# Walking an Antibody Interface on Aa-Pri1

The target is the aegerolysin Aa-Pri1, and the binder is an antibody Fv.

Target sequence: MGYSQWVSITLQNSSGQDIQTANVNLPWGKFYADDNKGRDIPASSVVDQDVPAGDSFTVYSCGREDSPTGTEGSFDVVDASSGAVIRTISWHCPYVGDNTFKLLDSNDAWAVDTSGFSQHGALGQITVAFSQF

Starting binder (HC is the heavy chain, LC the light chain, each numbered sequentially from 1): VH: EVQLQESGPSLVKPSQTLSLTCSVTGDSVADDVYSWIRKFPGNKLEYMGYIDDDGRTYYHPSLKSRISITRDTSKNQHYLQLSSVTTEDTATYYCANNGFEYWGEGTLVTVSA VL: DIVLTQSPATLSVTPGDSVSLSCRASQSVHKFFHWYQQKSHESPRLLIKYISELESGIPSRFSGSGSGTDFTLSINSVETEDFGMYFCQQFLTLPITFGGGTKLEIK

In silico complex, binder last:
């Protein structure tokens, strides 16, 4: 049941600056290794991960096998040099109700595009592309 | 509109296997989680288990040795089998979708010699 | 298993009365808590999701409140169609469990 609520979030860094994940929260669900929802990874494998200029990094989350609570979480994407928050990414893939995926816009120096959101079922594969003005 | 309908025998003898079908219309069995719930005389509800969109199952620990939940996606149906029944398995049996927004009408199964 | 205890078991009222039904969980269920209505000869009907969110088509006289372990279903000005059984449900952990029910009946 819980593996049916999932999201994959690919951070594409299309800028000249390094970006980094920060401030990871996962009140419900778990993070998992690529292609293996049975292989849990800790939040420490998701937080403080560098995404160099031109590179990508993917965060995977799903519901837990023994709990019909889905996955709900957030993390910041920051400018690695300054620590300034570019966006906060927030998601909810619930057992009951519609999916949500949000970017909190906190930095006008960055253009950020999102694609791949699914309102029903699994959130699916989402790409978040970062570039600078 | 999603509709669920249980079908199967209303009378089963002790030690036999209870077999029920849940027929789904207006949604695909392959796309959702479906559960079986029963209501005993005296209004006690018991969650029995589920089958999910990947065909994975969960069974209540008290039933794990006797229960099987399966599906046929081409017929848009899922099934409950409960083996070795006793009179204590007399109940109204319901199927429901993910989140329990939709329930079948329920079918009373009496286990009696 | 998480045990849900509903009280009272039976509540006898006159149409137009306002009532509250209680459900207490043996441990915190956070927001993963629903209320169901079941009228005579009908299947259960999802009434309130996630403690306080009315399901589509449910009259506004129904409301839910509470948190953690203590939950309340309120009906403002009971109508004749409201008589029946009310069940609480937790779905934080498997197995999903239900309360023993409260019967709302006409006085």
């Amino acid at each position: 049941m819980g593996y049916s609520q999932w999201v994959s979030i690919t951070l594409q860094n299309s800028s000249g600056q390094d970006i980094q994940t920060a401030n990871v929260n996962l009140p419900w669900g778990k993070f998992y290794a690529d292609d293996n929802k049975g292989r849990d990874i800790p939040a420490s494998s998701v937080v403080d991960q560098d995404v160099p200029a031109g590179d990508s990094f993917t965060v995977y989350s799903c519901g837990r096998e023994d709990s019909p609570t889905g996955t709900e979480g957030s993390f910041d994407v920051v400018d690695a040099s300054s620590g300034a928050v570019i966006r906060t990414i927030s998601w909810h893939c619930p057992y009951v109700g519609d999916n949500t995926f949000k970017l909190l816009d906190s930095n006008d120096a960055w253009a950020v595009d999102t694609s791949g959101f699914s309102q029903h079922g699994a959130l699916g594969q989402i790409t978040v592309a970062f570039s600078q003005f | 509109e999603v509709q669920l309908q249980e079908s199967g025998p209303s009378l089963v003898k002790p030690s036999q296997t209870l077999s029920l079908t849940c027929s789904v219309t207006g949604d695909s069995v392959a796309d959702d989680v479906y559960s079986w719930i029963r209501k005993f005389p005296g209004n006690k509800l018991e969650y029995m288990g589920y089958i999910d969109d990947d065909g994975r199952t969960y069974y209540h620990p008290s039933l794990k040795s006797r229960i099987s939940i399966t599906r046929d996606t081409s017929k848009n149906q899922h099934y409950l089998q409960l083996s070795s029944v006793t009179t204590e398995d007399t109940a109204t049996y319901y199927c429901a979708n993910n989140g329990f927004e939709y329930w079948g009408e329920g079918t009373l199964v009496t286990v009696s010699a | 298993d998480i045990v849900l205890t509903q009280s009272p078991a039976t509540l006898s009222v006159t149409p137009g009365d306002s009532v509250s039904l209680s459900c207490r969980a043996s441990q915190s269920v956070h927001k993963f808590f629903h209320w169901y209505q079941q009228k005579s000869h009908e299947s259960p009907r999802l009434l309130i999701k996630y403690i306080s969110e009315l399901e589509s088509g449910i009259p506004s006289r129904f409301s839910g409140s509470g948190s953690g372990t203590d939950f309340t279903l309120s009906i403002n000005s009971v109508e004749t169609e409201d008589f029946g059984m009310y069940f609480c449900q937790q779905f934080l952990t498997l197995p999903i469990t239900f309360g023993g029910g409260t019967k709302l009946e006409i006085k």

All structures and all changes in binding described here were computed; none was measured.

## 1. LC Tyr50Phe

The first candidate carried one mutation in CDR-L2, LC Tyr50Phe, and was predicted to impair binding relative to the starting design. In the starting model, the LC Tyr50 side chain hydrogen-bonded to the backbone of target Val96 and also lay against that residue. Phenylalanine keeps the aromatic ring but has no hydroxyl, so it cannot make that hydrogen bond. Its own contacts could not be placed reliably, but the missing hydroxyl is the likeliest reason for the drop. The starting design remained the best design so far.

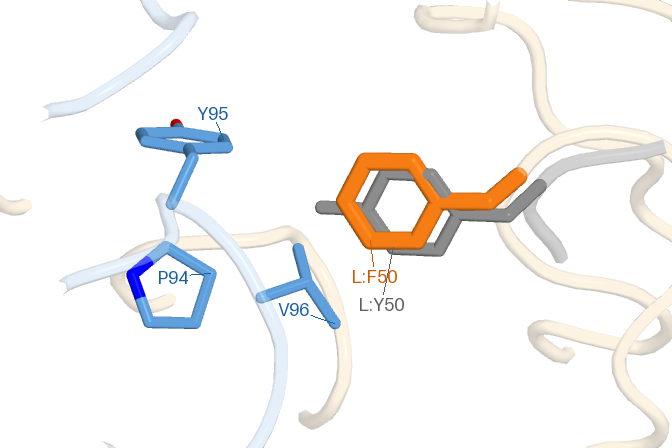
LC Tyr50Phe beside target Pro94, Tyr95 and Val96, with the old side chain in gray, the new one in orange and the target's residues in blue. The close-ups each come from a single predicted structure, whose polar contacts are dashed; the description keeps to bonds found in a majority of the models.

## 2. HC Gly99Phe

The next candidate placed a large aromatic residue in CDR-H3 through HC Gly99Phe. Binding was predicted to stay about the same. HC Gly99 had made only slight contact with target Tyr95 and Val96, while the new phenylalanine rested firmly against both. The contacts alone do not explain why this brought no predicted gain, but they do show that a fuller contact list need not mean a stronger binder. The mutation was not carried forward.

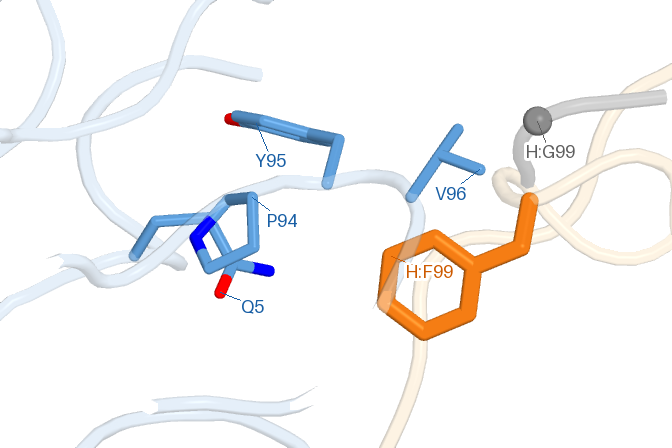
HC Gly99Phe in CDR-H3, shown with target Gln5, Pro94, Tyr95 and Val96.

## 3. HC Tyr50Phe + LC His30Met + LC Leu94His

This candidate combined HC Tyr50Phe in CDR-H2, LC His30Met in CDR-L1 and LC Leu94His in CDR-L3. It was expected to be a far weaker binder than the starting design. Before the change, HC Tyr50 hydrogen-bonded to the backbone of target Met1 and sat against that residue, LC His30 lay on Trp28, and LC Leu94 covered Asp66 and Pro68. None of the three replacements had contacts that could be modelled with confidence. One plausible contribution is the loss of the HC Tyr50 hydroxyl, but the three mutations were made together and the damage cannot be divided among them. All three were dropped.

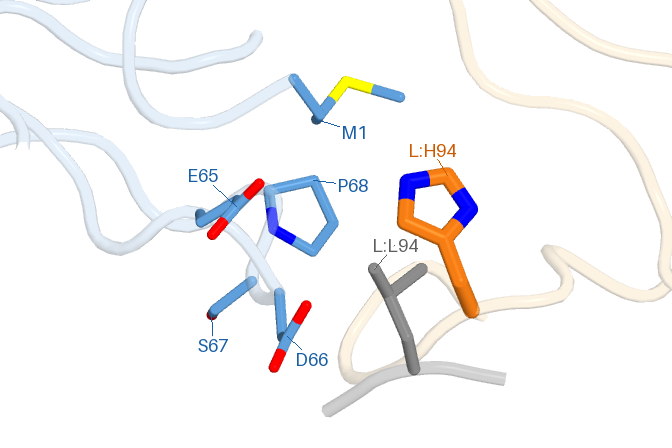
LC Leu94His, one of the three mutations, near target Met1, Glu65, Asp66, Ser67 and Pro68.

## 4. HC Asn98Phe

A single mutation in CDR-H3, HC Asn98Phe, was predicted to improve binding over the starting design. HC Asn98 had hydrogen-bonded to the backbone of target Tyr95 and touched its side of the loop. Phenylalanine gave up that hydrogen bond but reached Met1, Pro68 and Tyr95 together. These are largely nonpolar or aromatic neighbors, so a greasy ring probably suits them better than a polar amide. There were costs elsewhere: HC Asp53 lost its hydrogen bond to Ser4, HC Arg56 its contact with Tyr3, and LC Phe91 its firm contact with Pro68. HC Phe98 was carried forward in the new best design so far.

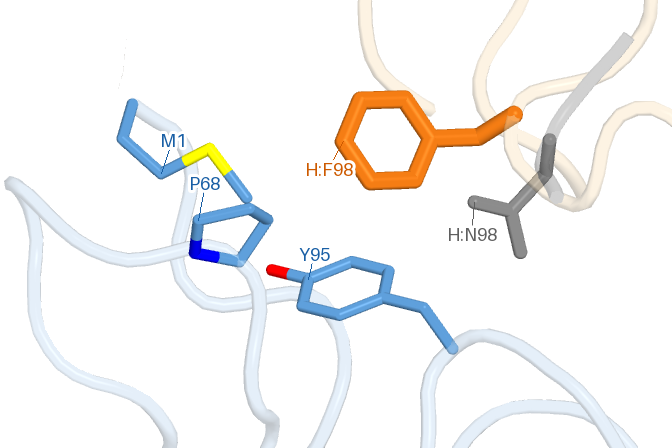
HC Asn98Phe facing target Met1, Pro68 and Tyr95.

## 5. HC Asp52Lys

With HC Phe98 in place, HC Asp52Lys reversed a charge in CDR-H2, and the candidate was expected to be a much weaker binder than the best design so far. HC Asp52 had hydrogen-bonded to the backbone of target Gly2. No reliable contacts could be assigned to the lysine. Swapping a negative side chain for a longer, positive one probably removed an interaction that this spot depends on. HC Asp52 was kept.

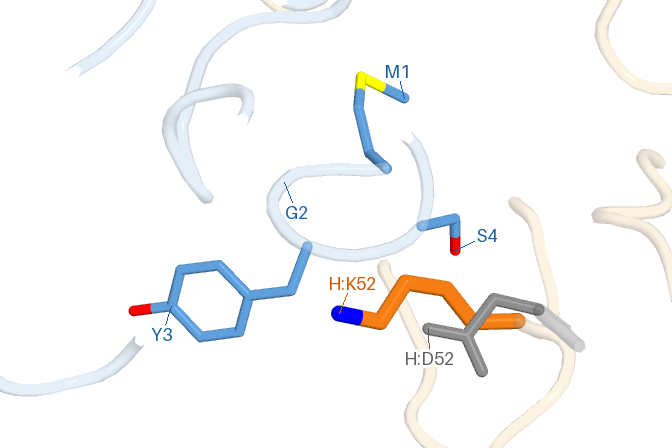
HC Asp52Lys in CDR-H2, with target Met1, Gly2, Tyr3 and Ser4.

## 6. HC Thr57Ser

HC Thr57Ser, also in CDR-H2, was predicted to leave binding essentially unchanged. Neither the threonine nor the serine held a lasting contact with the target. The two side chains are both small and carry a hydroxyl, and the position lies away from the modelled contacts, so a neutral result is unsurprising. The best design so far kept its threonine.

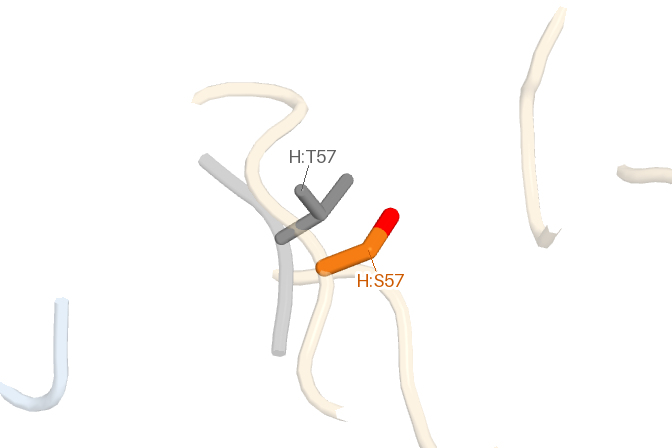
HC Thr57Ser, with no target residue close enough to be drawn.

## 7. HC Phe98Asn + HC Phe100Glu + HC Glu101Gln

Here three CDR-H3 mutations arrived together: HC Phe98Asn, which restored the starting residue, HC Phe100Glu and HC Glu101Gln. The candidate was predicted to bind about as well as the best design so far. HC Phe98 gave up its contacts with target Met1, Pro68 and Tyr95, and the asparagine only grazed Tyr95 and Val96. HC Glu100, replacing a phenylalanine with no steady contact, hydrogen-bonded to Tyr95. HC Gln101, like the glutamate before it, made only slight contact, now with Val96 alone.

The contacts lost when HC Phe98 was introduced also returned: HC Asp53 to Ser4, HC Arg56 to Tyr3 and LC Phe91 to Pro68. These gains may have offset the loss of the ring, though the combination cannot show which mattered. HC Phe98, HC Phe100 and HC Glu101 all stayed.

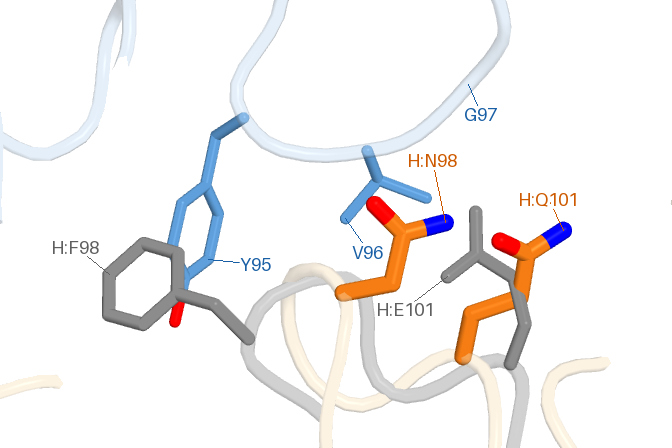
HC Phe98Asn and HC Glu101Gln, with the old binder laid onto the new pose, near target Tyr95, Val96 and Gly97.

## 8. LC Phe91Ala

This candidate cut a large side chain in CDR-L3 down to a methyl group through LC Phe91Ala, and it was predicted to improve binding. In the best design so far, LC Phe91 made only light contact with target Pro68 and Thr69, and the alanine still brushed Pro68. Elsewhere, LC His34 gained contact with Val96 while LC Leu94 lost its contact with Asp66. The smaller residue may have let its neighbors settle closer to the target, but the contacts support this only weakly. LC Ala91 joined HC Phe98 in the new best design so far.

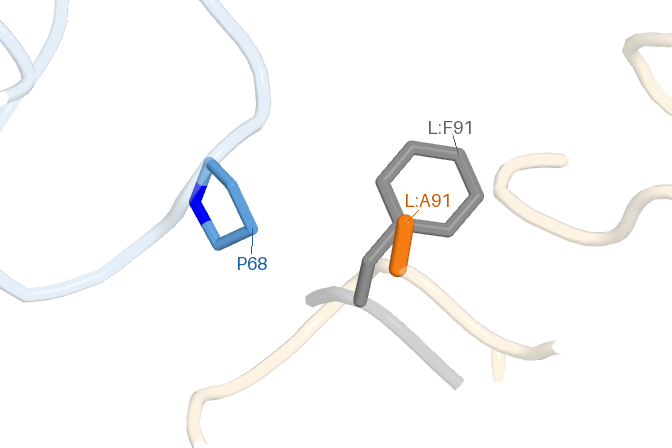
LC Phe91Ala beside target Pro68.

## 9. HC Val33Tyr + LC Leu92Lys + LC Leu94Phe

HC Val33Tyr in CDR-H1 was combined with LC Leu92Lys and LC Leu94Phe in CDR-L3, and the candidate was expected to be a stronger binder than the best design so far. HC Val33 had made slight contact with target Ser4 and Tyr95. HC Tyr33 hydrogen-bonded to the backbone of Ser4 and Ala122 and lay against Ser4 and Gly121. LC Lys92 stayed on Trp28, added Thr69, and kept the hydrogen bond from its own backbone to Ser67. LC Leu94 had touched only Pro68, whereas LC Phe94 spread across Met1, Asp66, Ser67, Pro68 and Tyr95.

The whole binder also shifted on the target. HC Asp32 now met His120, and HC Tyr50 exchanged its contact with Met1 for contact and a hydrogen bond with Ser4. Larger aromatic surfaces probably helped, but the gain belongs to the set of three. All three were carried forward.

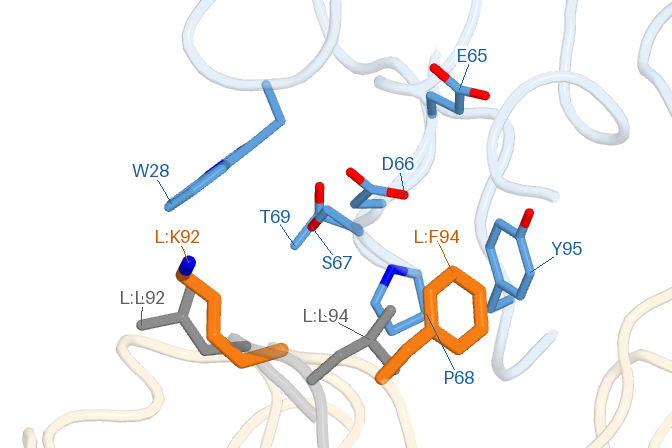
LC Leu94Phe and LC Leu92Lys around target Trp28, Glu65, Asp66, Ser67, Pro68, Thr69 and Tyr95.

## 10. LC Phe32Trp

In CDR-L1, LC Phe32Trp exchanged one aromatic residue for a larger one, with no appreciable change in predicted binding. LC Phe32 had sat against target Trp28 and Thr69. Tryptophan held both and reached Tyr95 as well. Since both side chains are aromatic, the original ring may already have met the main need here. LC Phe32 remained in the best design so far.

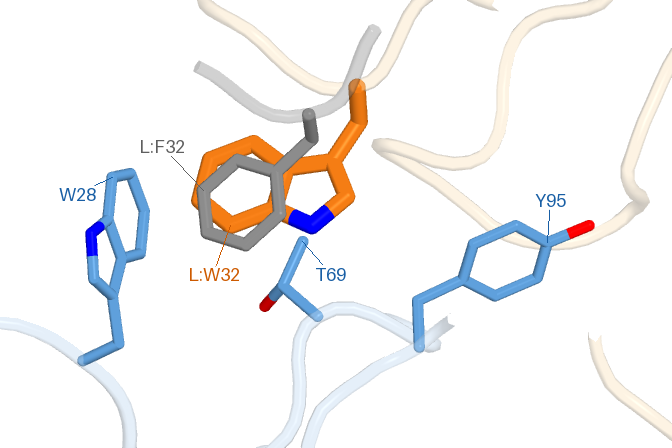
LC Phe32Trp with target Trp28, Thr69 and Tyr95.

## 11. LC Thr93Tyr

LC Thr93Tyr enlarged a side chain in CDR-L3, yet the candidate was predicted to bind about as well as before. LC Thr93 had only skimmed target Pro68, and the tyrosine skimmed Asp66 and Pro68. The added bulk gained little real contact, which probably accounts for the flat result. The threonine was retained.

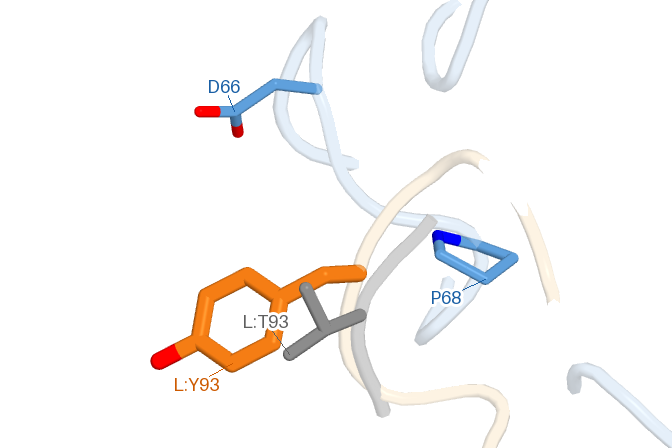
LC Thr93Tyr near target Asp66 and Pro68.

## 12. HC Tyr33Val + HC Phe100Met + LC Phe94Leu

Two of these mutations, HC Tyr33Val and LC Phe94Leu, restored starting residues, while HC Phe100Met was new. Together they were predicted to impair binding. HC Tyr33 lost its hydrogen bonds to the backbone of target Ser4 and Ala122, leaving a valine in slight contact with Ser4 and Tyr95. HC Phe100 had touched Val96, but the methionine found no steady partner. LC Phe94's broad contact shrank to Pro68 alone under leucine.

The binder shifted again: HC Tyr50 returned to Met1 and lost Ser4, and HC Asp32 left His120. HC Asp53 regained a hydrogen bond to Ser4, and HC Glu101 gained one to the backbone of Gly97, but these did not make up the predicted loss. Less aromatic surface is a likely factor, though no single mutation can be blamed. The best design so far was unchanged.

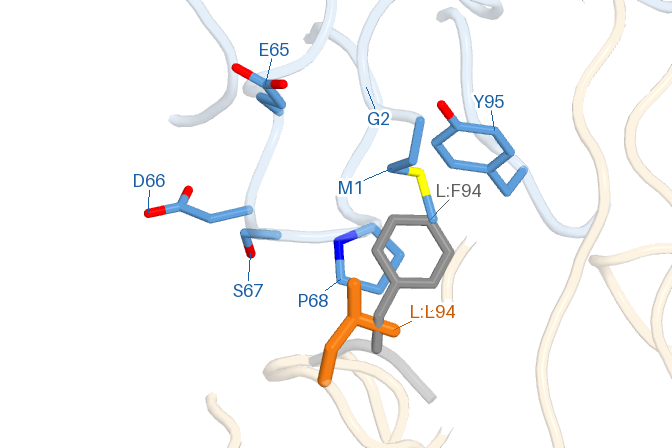
LC Phe94Leu among target Met1, Gly2, Glu65, Asp66, Ser67, Pro68 and Tyr95.

## 13. HC Tyr33Phe + HC Gly55Ala

This candidate paired HC Tyr33Phe in CDR-H1 with HC Gly55Ala in CDR-H2 and was expected to be a stronger binder than the best design so far. Without its hydroxyl, residue 33 could no longer hydrogen-bond to the backbone of target Ser4 and Ala122, but the phenylalanine kept its contacts with Ser4 and Gly121. Nearby, HC Asp32 gained a hydrogen bond to the backbone of Gly121, which may have compensated. Neither HC Gly55 nor HC Ala55 steadily touched the target. The two mutations were not separated, so the credit is shared, and both were carried forward.

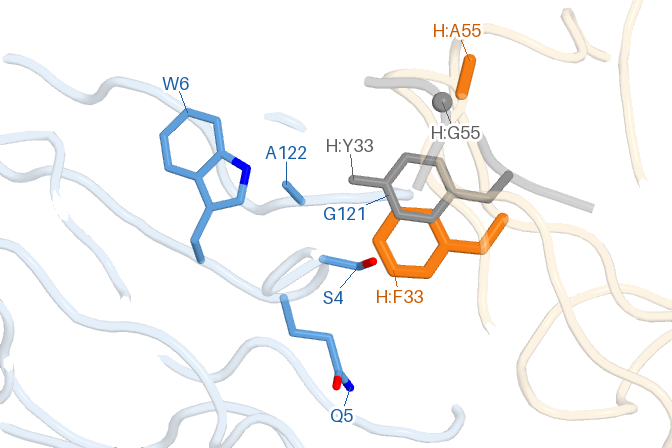
HC Tyr33Phe and HC Gly55Ala, with target Ser4, Gln5, Trp6, Gly121 and Ala122.

## 14. HC Asp52Ser

HC Asp52Ser returned to a CDR-H2 position already tested with lysine, and it was predicted to impair binding severely. In the current pose, HC Asp52 hydrogen-bonded to target Ser4 and sat against it; serine made only slight contact. HC Asp32 also lost its hydrogen bond to the Gly121 backbone, and HC Glu101 came near target Asp98, a like charge. HC Phe100 and LC His34 both gained contact with Val96, without rescuing the prediction. Serine is polar but shorter and uncharged, so the acidic group itself appears to matter. HC Asp52 stayed.

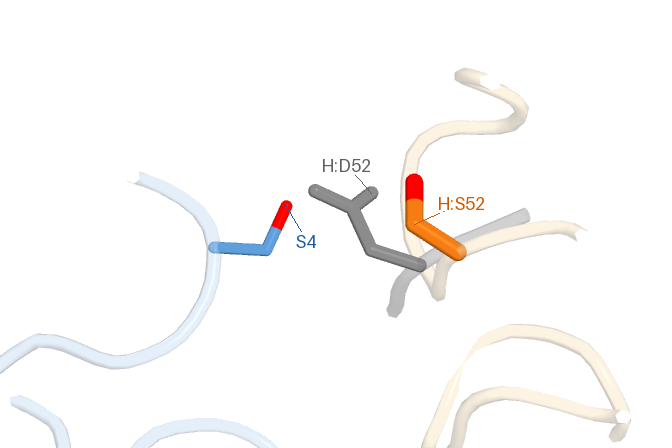
HC Asp52Ser beside target Ser4.

## 15. HC Asp53Glu

HC Asp53Glu kept the negative charge in CDR-H2 and lengthened the side chain. The candidate was nevertheless expected to be a far weaker binder. Both residues hydrogen-bonded to the backbone of target Ala122, so the local contact does not explain the result. Around it, HC Phe98 lost Pro68, HC Glu101 lost Val96 and LC His34 lost Tyr95, while HC Tyr50 gained Tyr95, HC Phe100 gained Val96 and HC Gly99 formed a backbone-to-backbone hydrogen bond with Gly97. The extra length may have disturbed the surrounding fit. HC Asp53 was kept.

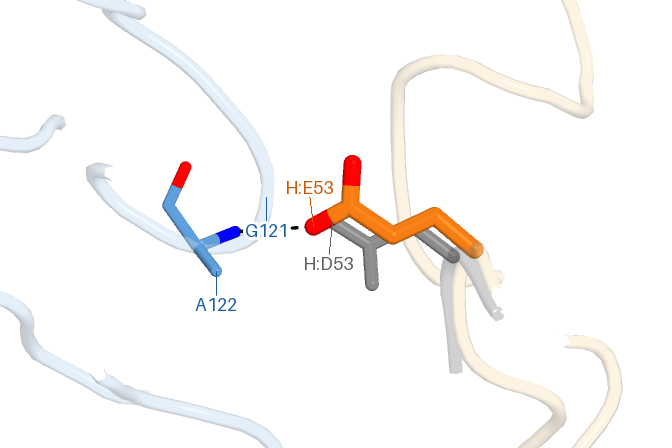
HC Asp53Glu near target Gly121 and Ala122.

## 16. LC Phe32His

LC Phe32His revisited the CDR-L1 position where tryptophan had been tried, and it was predicted to weaken binding greatly. Histidine still touched target Trp28 and Thr69, just as phenylalanine had. Contacts were lost farther away: HC Tyr58 with Met1, HC Glu101 with Val96 and LC His34 with Tyr95. Histidine is more polar than phenylalanine or tryptophan, which may make it a poorer match for this spot, although the direct contacts do not show it. LC Phe32 remained.

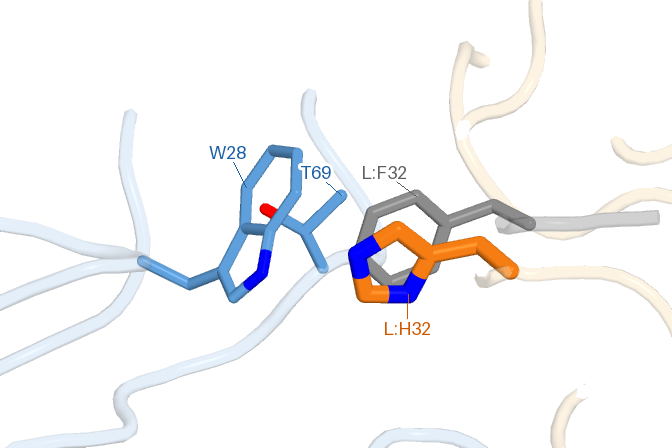
LC Phe32His with target Trp28 and Thr69.

## The final design

The overall best was the candidate from trial 13. It carried HC Val33Phe, HC Gly55Ala, HC Asn98Phe, LC Phe91Ala, LC Leu92Lys and LC Leu94Phe, and was expected to be a far stronger binder than the starting design.

Final binder: VH: EVQLQESGPSLVKPSQTLSLTCSVTGDSVADDFYSWIRKFPGNKLEYMGYIDDDARTYYHPSLKSRISITRDTSKNQHYLQLSSVTTEDTATYYCANFGFEYWGEGTLVTVSA VL: DIVLTQSPATLSVTPGDSVSLSCRASQSVHKFFHWYQQKSHESPRLLIKYISELESGIPSRFSGSGSGTDFTLSINSVETEDFGMYFCQQAKTFPITFGGGTKLEIK

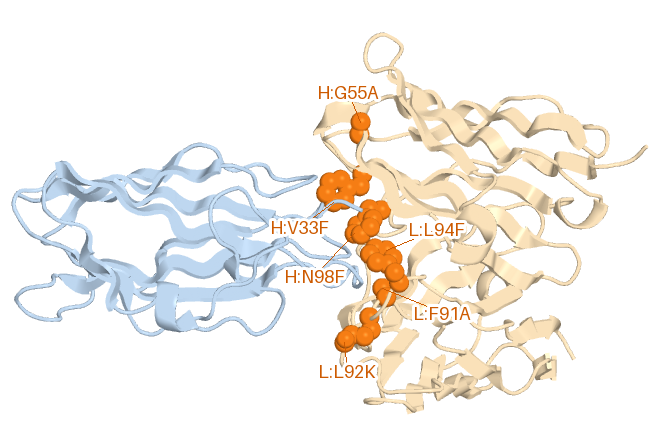
The whole final complex, with the target in pale blue, the binder in pale orange and the side chains that differ from the start as orange spheres.

## What this target wants from a binder

The predictions favor aromatic side chains over the target surface formed by Met1, Trp28, Pro68 and Tyr95. At LC 32, phenylalanine and tryptophan were predicted to serve equally well, while histidine was far worse. At HC 98, phenylalanine was favored over asparagine when tested alone, though the asparagine was tolerated alongside two other CDR-H3 changes. Phenylalanine at LC 94 was also favored over leucine, but only in combinations.

CDR-H2 needs its acids. HC Asp52 should stay aspartate, since both lysine and serine were predicted to be costly, and HC Asp53 should not be lengthened even to glutamate. LC Tyr50 should keep its hydroxyl for the backbone of Val96.

At HC 33, an aromatic residue beside Ser4 and Gly121 looks better than valine, and phenylalanine may suit it at least as well as tyrosine, although every test there included other mutations. LC 91 favors a small residue. LC Lys92 belongs to a favorable set, but its own share is unknown.

Added bulk is not a reliable route to improvement: it brought no predicted gain at HC 99 or LC 93. The safest course is to protect the acids and the LC Tyr50 hydroxyl, place aromatic rings where they meet the target broadly, and test combined mutations separately before crediting any one of them.